Designing a nanobody against a DUF2283 domain-containing protein

Target, a DUF2283 domain-containing protein from Pseudomonadaceae: MEIAIEHHGLRLTLEVYSEDGVDLFTFAGAESIDAPYDVREVGKLLERDAFEIERLGHEELDRVRSINRFDFEESRAA

Starting nanobody, numbered sequentially rather than by an antibody scheme: QVQLVESGGSLVQPGGSLRLSCAASGRTSRLEAMGWFRQAPGKEREFVAAIYWGIGTTNYADSAKGRFTLSRDNTKNTVYLQMNSLKPDDTAVYYCAAIRGIRRTSSEENYAYWGQGTQVTVSS

Modelled complex:
């Protein structure tokens, strides 16, 4: 399963997997929303912002899972 | 689970070169990064270098920049640490390690899997 987050003008694609009952992310790709980017800058963001990127990943995963349950009221209330 | 096996540690003269290898087996498609740490006698283990498994970018400690190159084999689950211009201060046990999930690669507490280590000795 893949999800995407926006961070510092990039769209970061994360692959989601579960290990020992915990959801984890593997970095799967990046693209600039508006302009070309240097892959070395993505590596710096991954190193500098690892905690924030993981947190944003979990927020997006929760949002996607709420939608997939087909419970429209729960999705809007979350 | 992931198993890591280092190789290539040896005795070399100052100014020499050495290439370390770390072979990973098991669930390697879940790795975010692989890295190298080293521990000299009487010192704490320190970060040397890491490579992001998917994107292939590298992060080097200041002591490694310009002298060490970390790379991976696209067809194998193996990373290589090419060490050039070796100095006596590089004498240490070198450990391969791997991260699962998005974590800062320079912090040893973020590494879930560790090899047994390989000895590098730089001596006249």
């Amino acid at each position: 399963m893949e999800i995407a987050i926006e961070h510092h003008g990039l769209r970061l694609t994360l692959e989601v997997y579960s290990e020992d009952g915990v959801d984890l992310f593997t970095f799967a790709g990046a693209e600039s929303i508006d302009a070309p980017y240097d892959v070395r800058e993505v590596g710096k963001l991954l190193e500098r912002d690892a905690f924030e990127i993981e947190r944003l990943g979990h927020e997006e995963l929760d949002r996607v899972r709420s939608i997939n349950r087909f419970d429209f009221e729960e999705s809007r209330a979350a | 689970q992931v198993q890591l096996v280092e190789s290539g540690g040896s005795l070399v003269q100052p100014g020499g070169s050495l290439r370390l290898s770390c072979a990973a087996s098991g669930r390697t498609s879940r790795l975010e990064a692989m890295g190298w740490f080293r521990q000299a006698p009487g010192k704490e283990r320190e970060f040397v270098a890491a490579i992001y498994w998917g994107i292939g970018t590298t992060n080097y400690a200041d002591s490694a920049k310009g002298r060490f190159t970390l790379s991976r084999d696209n067809t194998k689950n193996t990373v290589y640490l090419q060490m050039n211009s070796l100095k006596p201060d590089d004498t240490a046990v070198y450990y391969c390690a791997a991260i699962r999930g998005i974590r800062r690669t320079s912090s040893e507490e973020n590494y879930a899997y560790w090899g047994q280590g390989t000895q590098v000795t730089v001596s006249s």

All structures and binding outcomes here are computed predictions, not measurements.

1. Problem: Does E32N+I55L damage the interface between this binder and the target? Solution: No, it likely benefits binding, and both replacements are kept. In the binder's CDR1, N32 retains glutamate's hydrogen bond to the backbone of target F27 and adds packing against target T26 and F27. In CDR2, L55 stays on target F27 but shifts from V39 and V42 to G29 and A30. A neutral amide may sit against this strand more comfortably than a charged carboxylate, although neither replacement is tested alone.

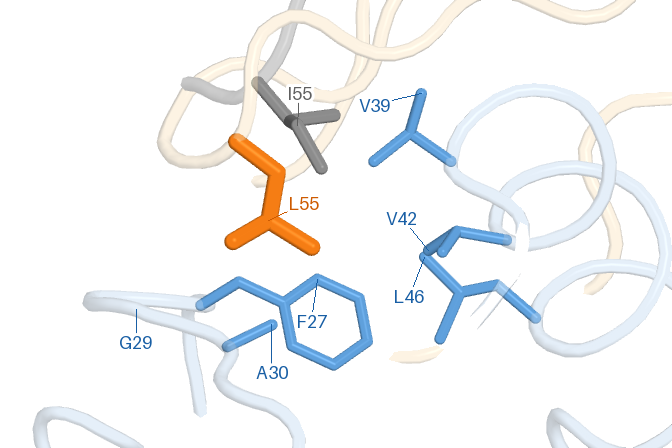
I55L is shown with the old side chain in gray, the new one in orange, and target residues including F27, G29, A30, V39 and V42 in blue. In every panel, a dashed line is a polar contact in that particular model; the text counts only contacts that most of the models share.

2. Problem: Does G54N improve binding to the target? Solution: Yes, it is predicted to, and it is carried forward. The binder's glycine in CDR2 only grazes target F27, whereas asparagine hydrogen-bonds to that residue's backbone. Having a small polar side chain here may fill space beside the strand or steady a flexible loop.

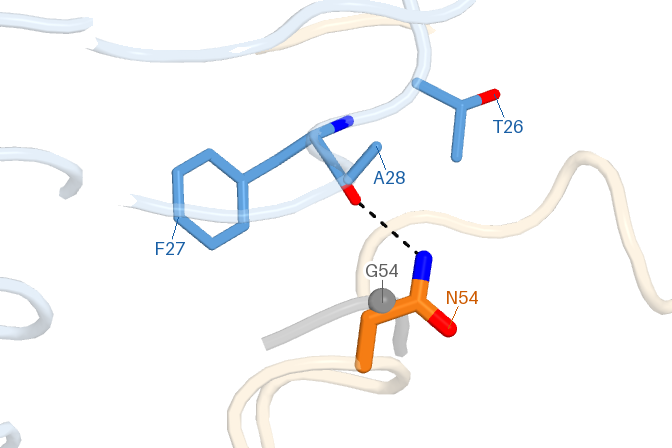
G54N is shown beside target T26, F27 and A28.

3. Problem: Would N32L+Y52L be a stronger or a weaker candidate for binding the target? Solution: Much weaker, the prediction suggests, so it is dropped. Leucine's side chain cannot supply the hydrogen bonds from binder N32 to the target backbone at F25 and F27, and it finds no lasting contact. In CDR2, Y52 rests against target G43 and L46 and hydrogen-bonds to E47, while L52 merely brushes G43 and L46. Either loss could account for the decline.

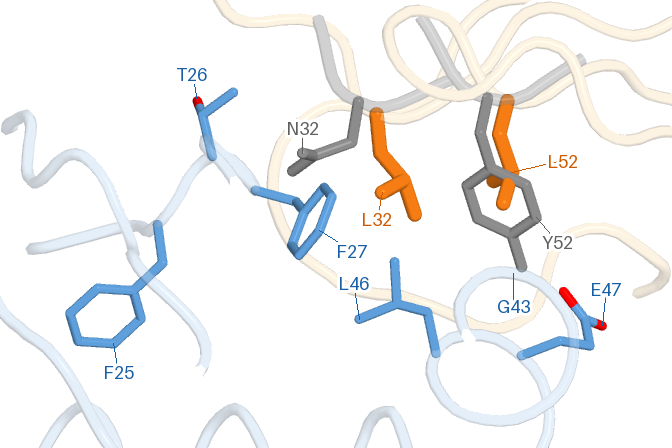
N32L and Y52L are shown with target F25, T26, F27, G43, L46 and E47.

4. Problem: What does L31I+G101S+R103K+T105V do to the interaction with the target? Solution: It tightens the modelled interaction, and this becomes the best design so far. Binder positions 31 and 101 remain only lightly in contact. In CDR3, K103 gives up arginine's salt bridge to target E54, and V105 loses threonine's side-chain hydrogen bond to target E47 while keeping the backbone one. Elsewhere, binder Y52 gains packing on target F27, and binder L55 on target G29 and A30. The contacts at the replaced positions do not explain the gain.

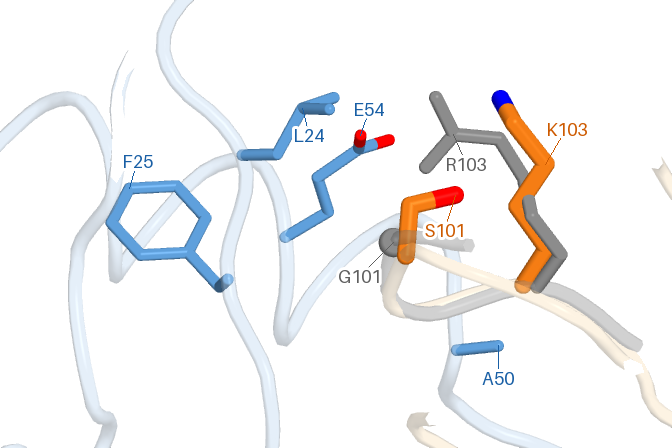
R103K and G101S are shown with target L24, F25, A50 and E54.

5. Problem: Can you tell whether Y52D+N54H+R104P damages the interface? Solution: Yes, binding likely suffers greatly, and the candidate is discarded. Binder D52 loses tyrosine's packing against target F27 and L46. Binder H54 still bonds to the backbone of target F27, while P104 in CDR3 trades arginine's contacts with target E47 and R48 for A50 and F51. Putting a short, charged group where a ring covered hydrophobic residues is a plausible cause, though proline may also strain its loop.

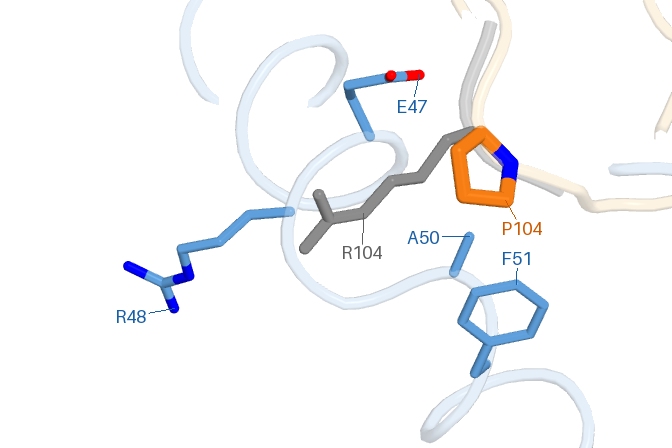
R104P is shown with target E47, R48, A50 and F51.

6. Problem: Does R104H+S106D improve binding to the target? Solution: No, it makes predicted binding far worse, and neither replacement is kept. Binder H104 still reaches the target helix, at E47 and A50. Binder S106, however, hydrogen-bonds to target E47 through backbone and side chain, and D106 holds no stable contact at all. Repulsion between the new aspartate and that glutamate is a reasonable inference.

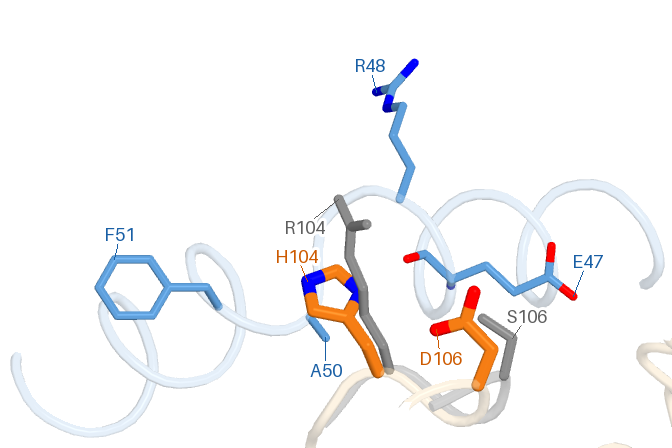
R104H and S106D are shown with target E47, R48, A50 and F51.

7. Problem: Would R30K+T57Y+S106M be a stronger or a weaker candidate? Solution: Stronger, by prediction, and all three replacements are carried forward. Binder K30 preserves arginine's packing on target Y17 and its salt bridge to E19. In CDR2, Y57 spans target V39 and V42, where threonine reaches only V42. Binder M106 keeps the backbone hydrogen bond to target E47 and substitutes packing for serine's side-chain bond. The larger side chains may help by covering more of the helix.

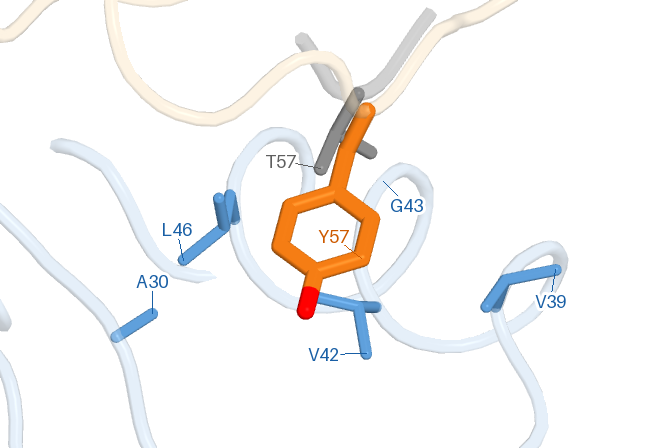
T57Y is shown with target A30, V39, V42, G43 and L46.

8. Problem: What does R104S do to the interaction with the target? Solution: Nothing notable; the interaction is expected to hold, and the binder keeps R104. Serine hydrogen-bonds to target E47 where arginine leans against it, while binder M106 loses its backbone bond to the same glutamate. These changes may offset each other, and a positive charge at binder position 104 appears dispensable.

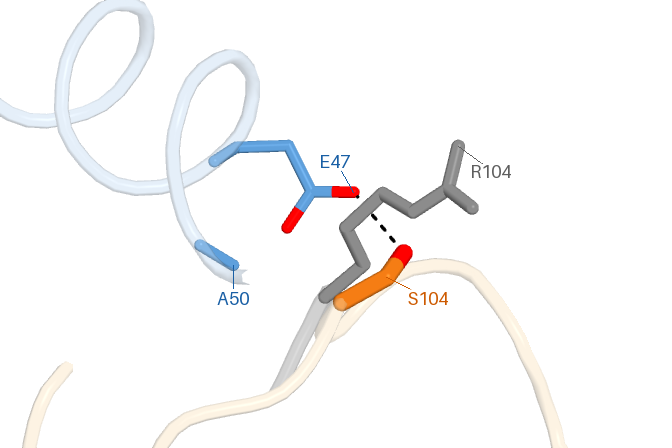
R104S is shown with target E47 and A50.

9. Problem: Does Y52P+Y57L+R100L damage the interface? Solution: Yes, binding likely suffers severely, and the best design so far stands. The candidate cannot be placed reliably on the target, so its contacts are unknown. It removes the binder's tyrosine rings from target F27, L46, V39 and V42, along with the salt bridge from R100 in CDR3 to target E19. Any of these losses could matter, as could distortion of CDR2 by proline.

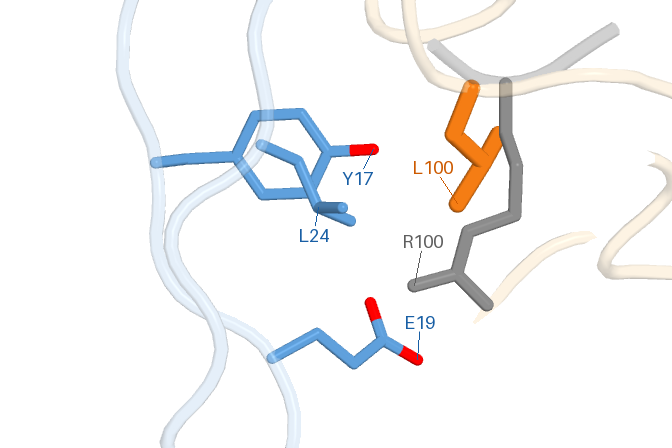
R100L is shown with target Y17, E19 and L24.

10. Problem: Does T58Q improve binding to the target? Solution: No, it is computed to be roughly neutral, so the binder retains T58. Threonine and glutamine alike only skim target G43, which suggests that this CDR2 side chain contributes little to the interface.

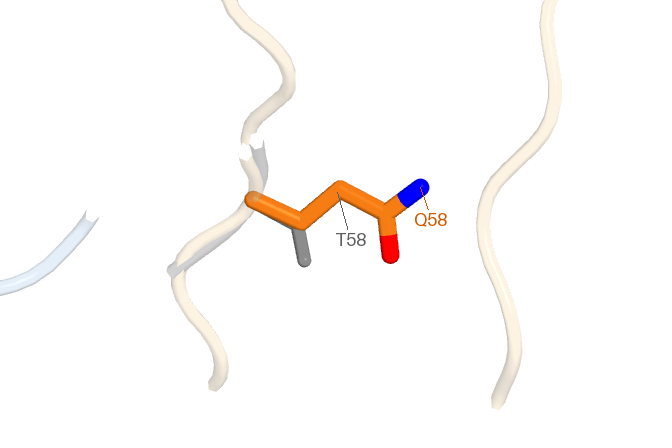
T58Q is shown with no target residue near enough to be drawn.

11. Problem: Would I31L+N54D be a stronger or a weaker candidate? Solution: Neither; its predicted binding is about equivalent, and it is not adopted. Binder position 31 stays at the fringe of target T26. Binder D54 loses asparagine's hydrogen bond to the backbone of target F27 and lies loosely beside F27 and A28. That bond therefore seems inessential, and the earlier benefit of G54N may owe more to replacing glycine.

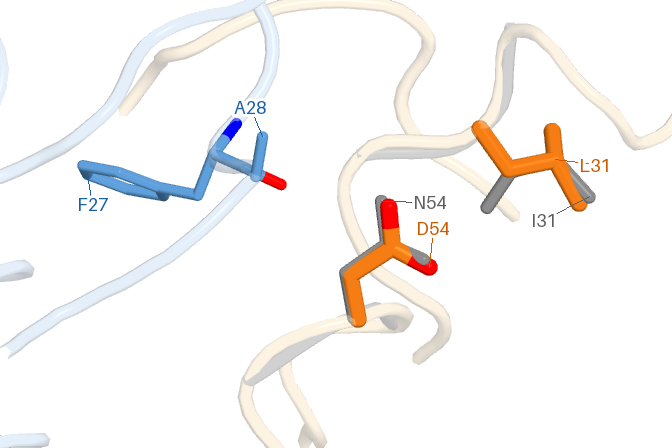
N54D and I31L are shown with target F27 and A28.

12. Problem: What does N32P do to the interaction with the target? Solution: It loosens the modelled interaction, so the binder keeps N32. Proline still sits against target T26 but has no hydrogen-bond donor, and the bond to the backbone of target F27 disappears. Binder I102 also loses its packing on target L14 and A50. Asparagine may thus both grip the strand and help seat CDR3.

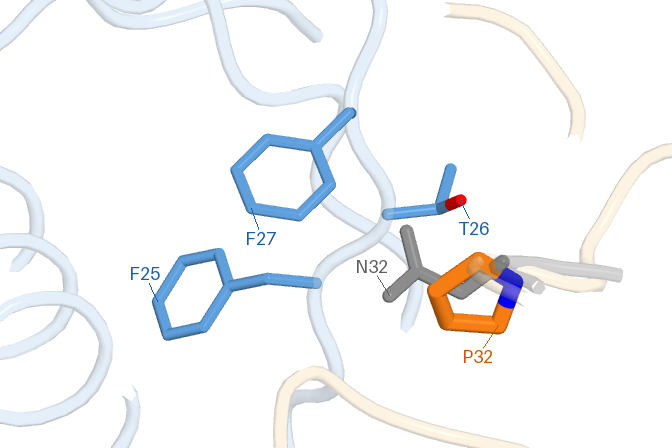
N32P is shown with target F25, T26 and F27.

13. Problem: Can you tell whether I102L+M106F damages the interface? Solution: No, binding likely holds about level, and the best design so far is unchanged. Like isoleucine, binder L102 nestles among target L14, F25, F27, A50 and I53 and pairs its backbone with that of F25, though it exchanges target T26 for E54. Binder F106 repeats methionine's contacts with target E47. Both sites seem to accept another hydrophobic shape.

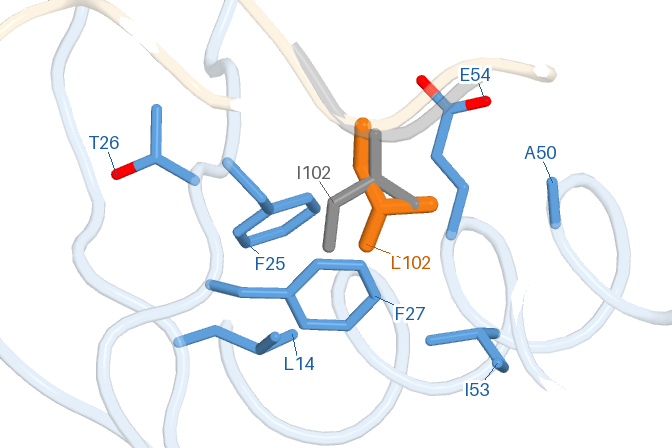
I102L is shown among target L14, F25, T26, F27, A50, I53 and E54.

14. Problem: Does Y57M improve binding to the target? Solution: No, the predicted effect is roughly neutral, and the binder keeps Y57. Methionine maintains the contact with target V42 but lets go of V39. A long nonpolar side chain apparently serves about as well as an aromatic ring on this patch.

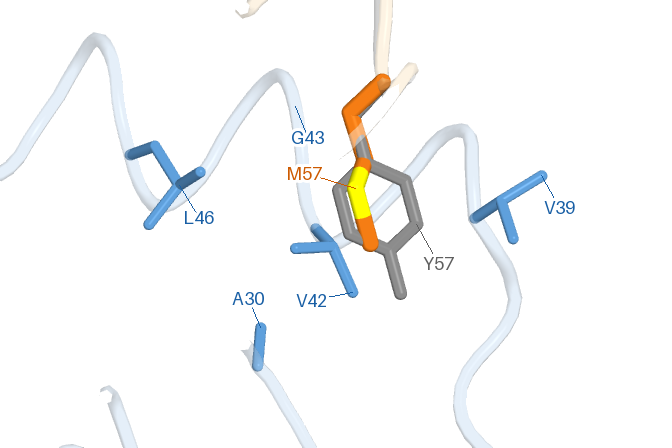
Y57M is shown with target A30, V39, V42, G43 and L46.

15. Problem: Would N32H+Y52N+S101E+I102R be a stronger or a weaker candidate? Solution: Far weaker, according to the prediction, and it is rejected. No dependable bound arrangement emerges, so only the old contacts offer clues. Binder R102 would bring charge into the target's hydrophobic cluster around L14, F25 and I53, and binder E101 would put an acid where serine meets target L24. The binder also loses the Y52 ring and the N32 amide, so the blame cannot be assigned to one replacement.

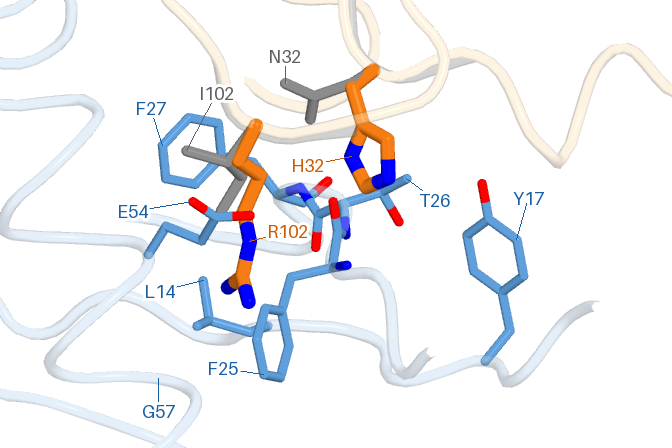
I102R and N32H are laid onto the earlier design's pose, with target residues including L14, Y17, F25, F27 and E54.

16. Problem: What does I31Y+N59L+S101L+R104K do to the interaction with the target? Solution: It is predicted to loosen the interaction greatly, and it is not kept. Binder L59 loses asparagine's hydrogen bond to the backbone of target G43 and rests on E47 instead. Binder Y31 remains peripheral, L101 still meets target L24, and binder K104 adds hydrogen bonds to the target backbone at E47 and R48. Meanwhile, binder N32, Y52 and L55 lose packing on target T26, F27 and G29, respectively. The bulkier side chains may shift the binder away from the strand, but no single cause is isolated.

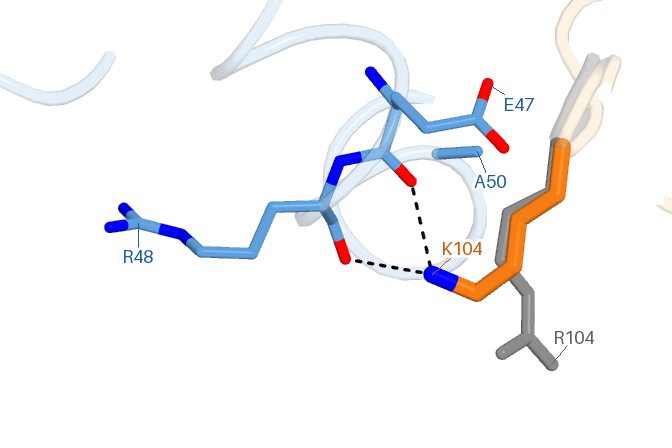
R104K is shown with target E47, R48 and A50.

The best design overall is candidate 7, which carries R30K+L31I+E32N+G54N+I55L+T57Y+G101S+R103K+T105V+S106M. It is predicted to bind far better than the starting nanobody, and its interface is modelled with confidence.

Final sequence: QVQLVESGGSLVQPGGSLRLSCAASGRTSKINAMGWFRQAPGKEREFVAAIYWNLGYTNYADSAKGRFTLSRDNTKNTVYLQMNSLKPDDTAVYYCAAIRSIKRVMSEENYAYWGQGTQVTVSS

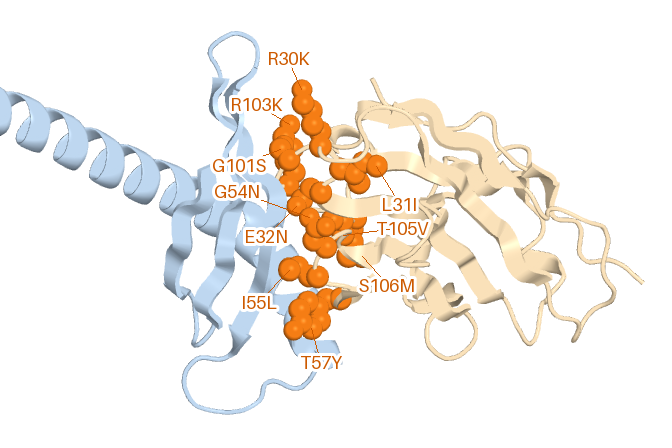
The final complex is shown with the target in pale blue, the binder in pale orange, and side chains that differ from the start as orange spheres.

The predictions favor a binder that grips both the target strand around F25 to A30 and the helical surface from V39 to I53. Binder position 102 suits isoleucine or leucine, tucked into the hydrophobic cluster between them. Tyrosine is favored at binder position 52, bridging target F27, L46 and E47; every candidate lacking it fares far worse, though each also carries other replacements. Leucine at binder position 55 and tyrosine or methionine at 57 extend the nonpolar cover.

Around this core, the favored binder offers N32 and N59 to the target backbone and has a small polar residue at 54. Its basic side chains at 30 and 100 pair with target E19, and its backbone at 105 and 106 engages target E47, with methionine or phenylalanine fitting at 106. Binder positions 58 and 104 seem less demanding, accepting glutamine and serine, respectively.

The predictions argue most directly against proline at binder position 32. Less certainly, because the evidence comes from combined replacements, they disfavor leucine at 32 or 59, losing the ring at 52, burying a charge at 102, and placing an acid at 106 beside target E47.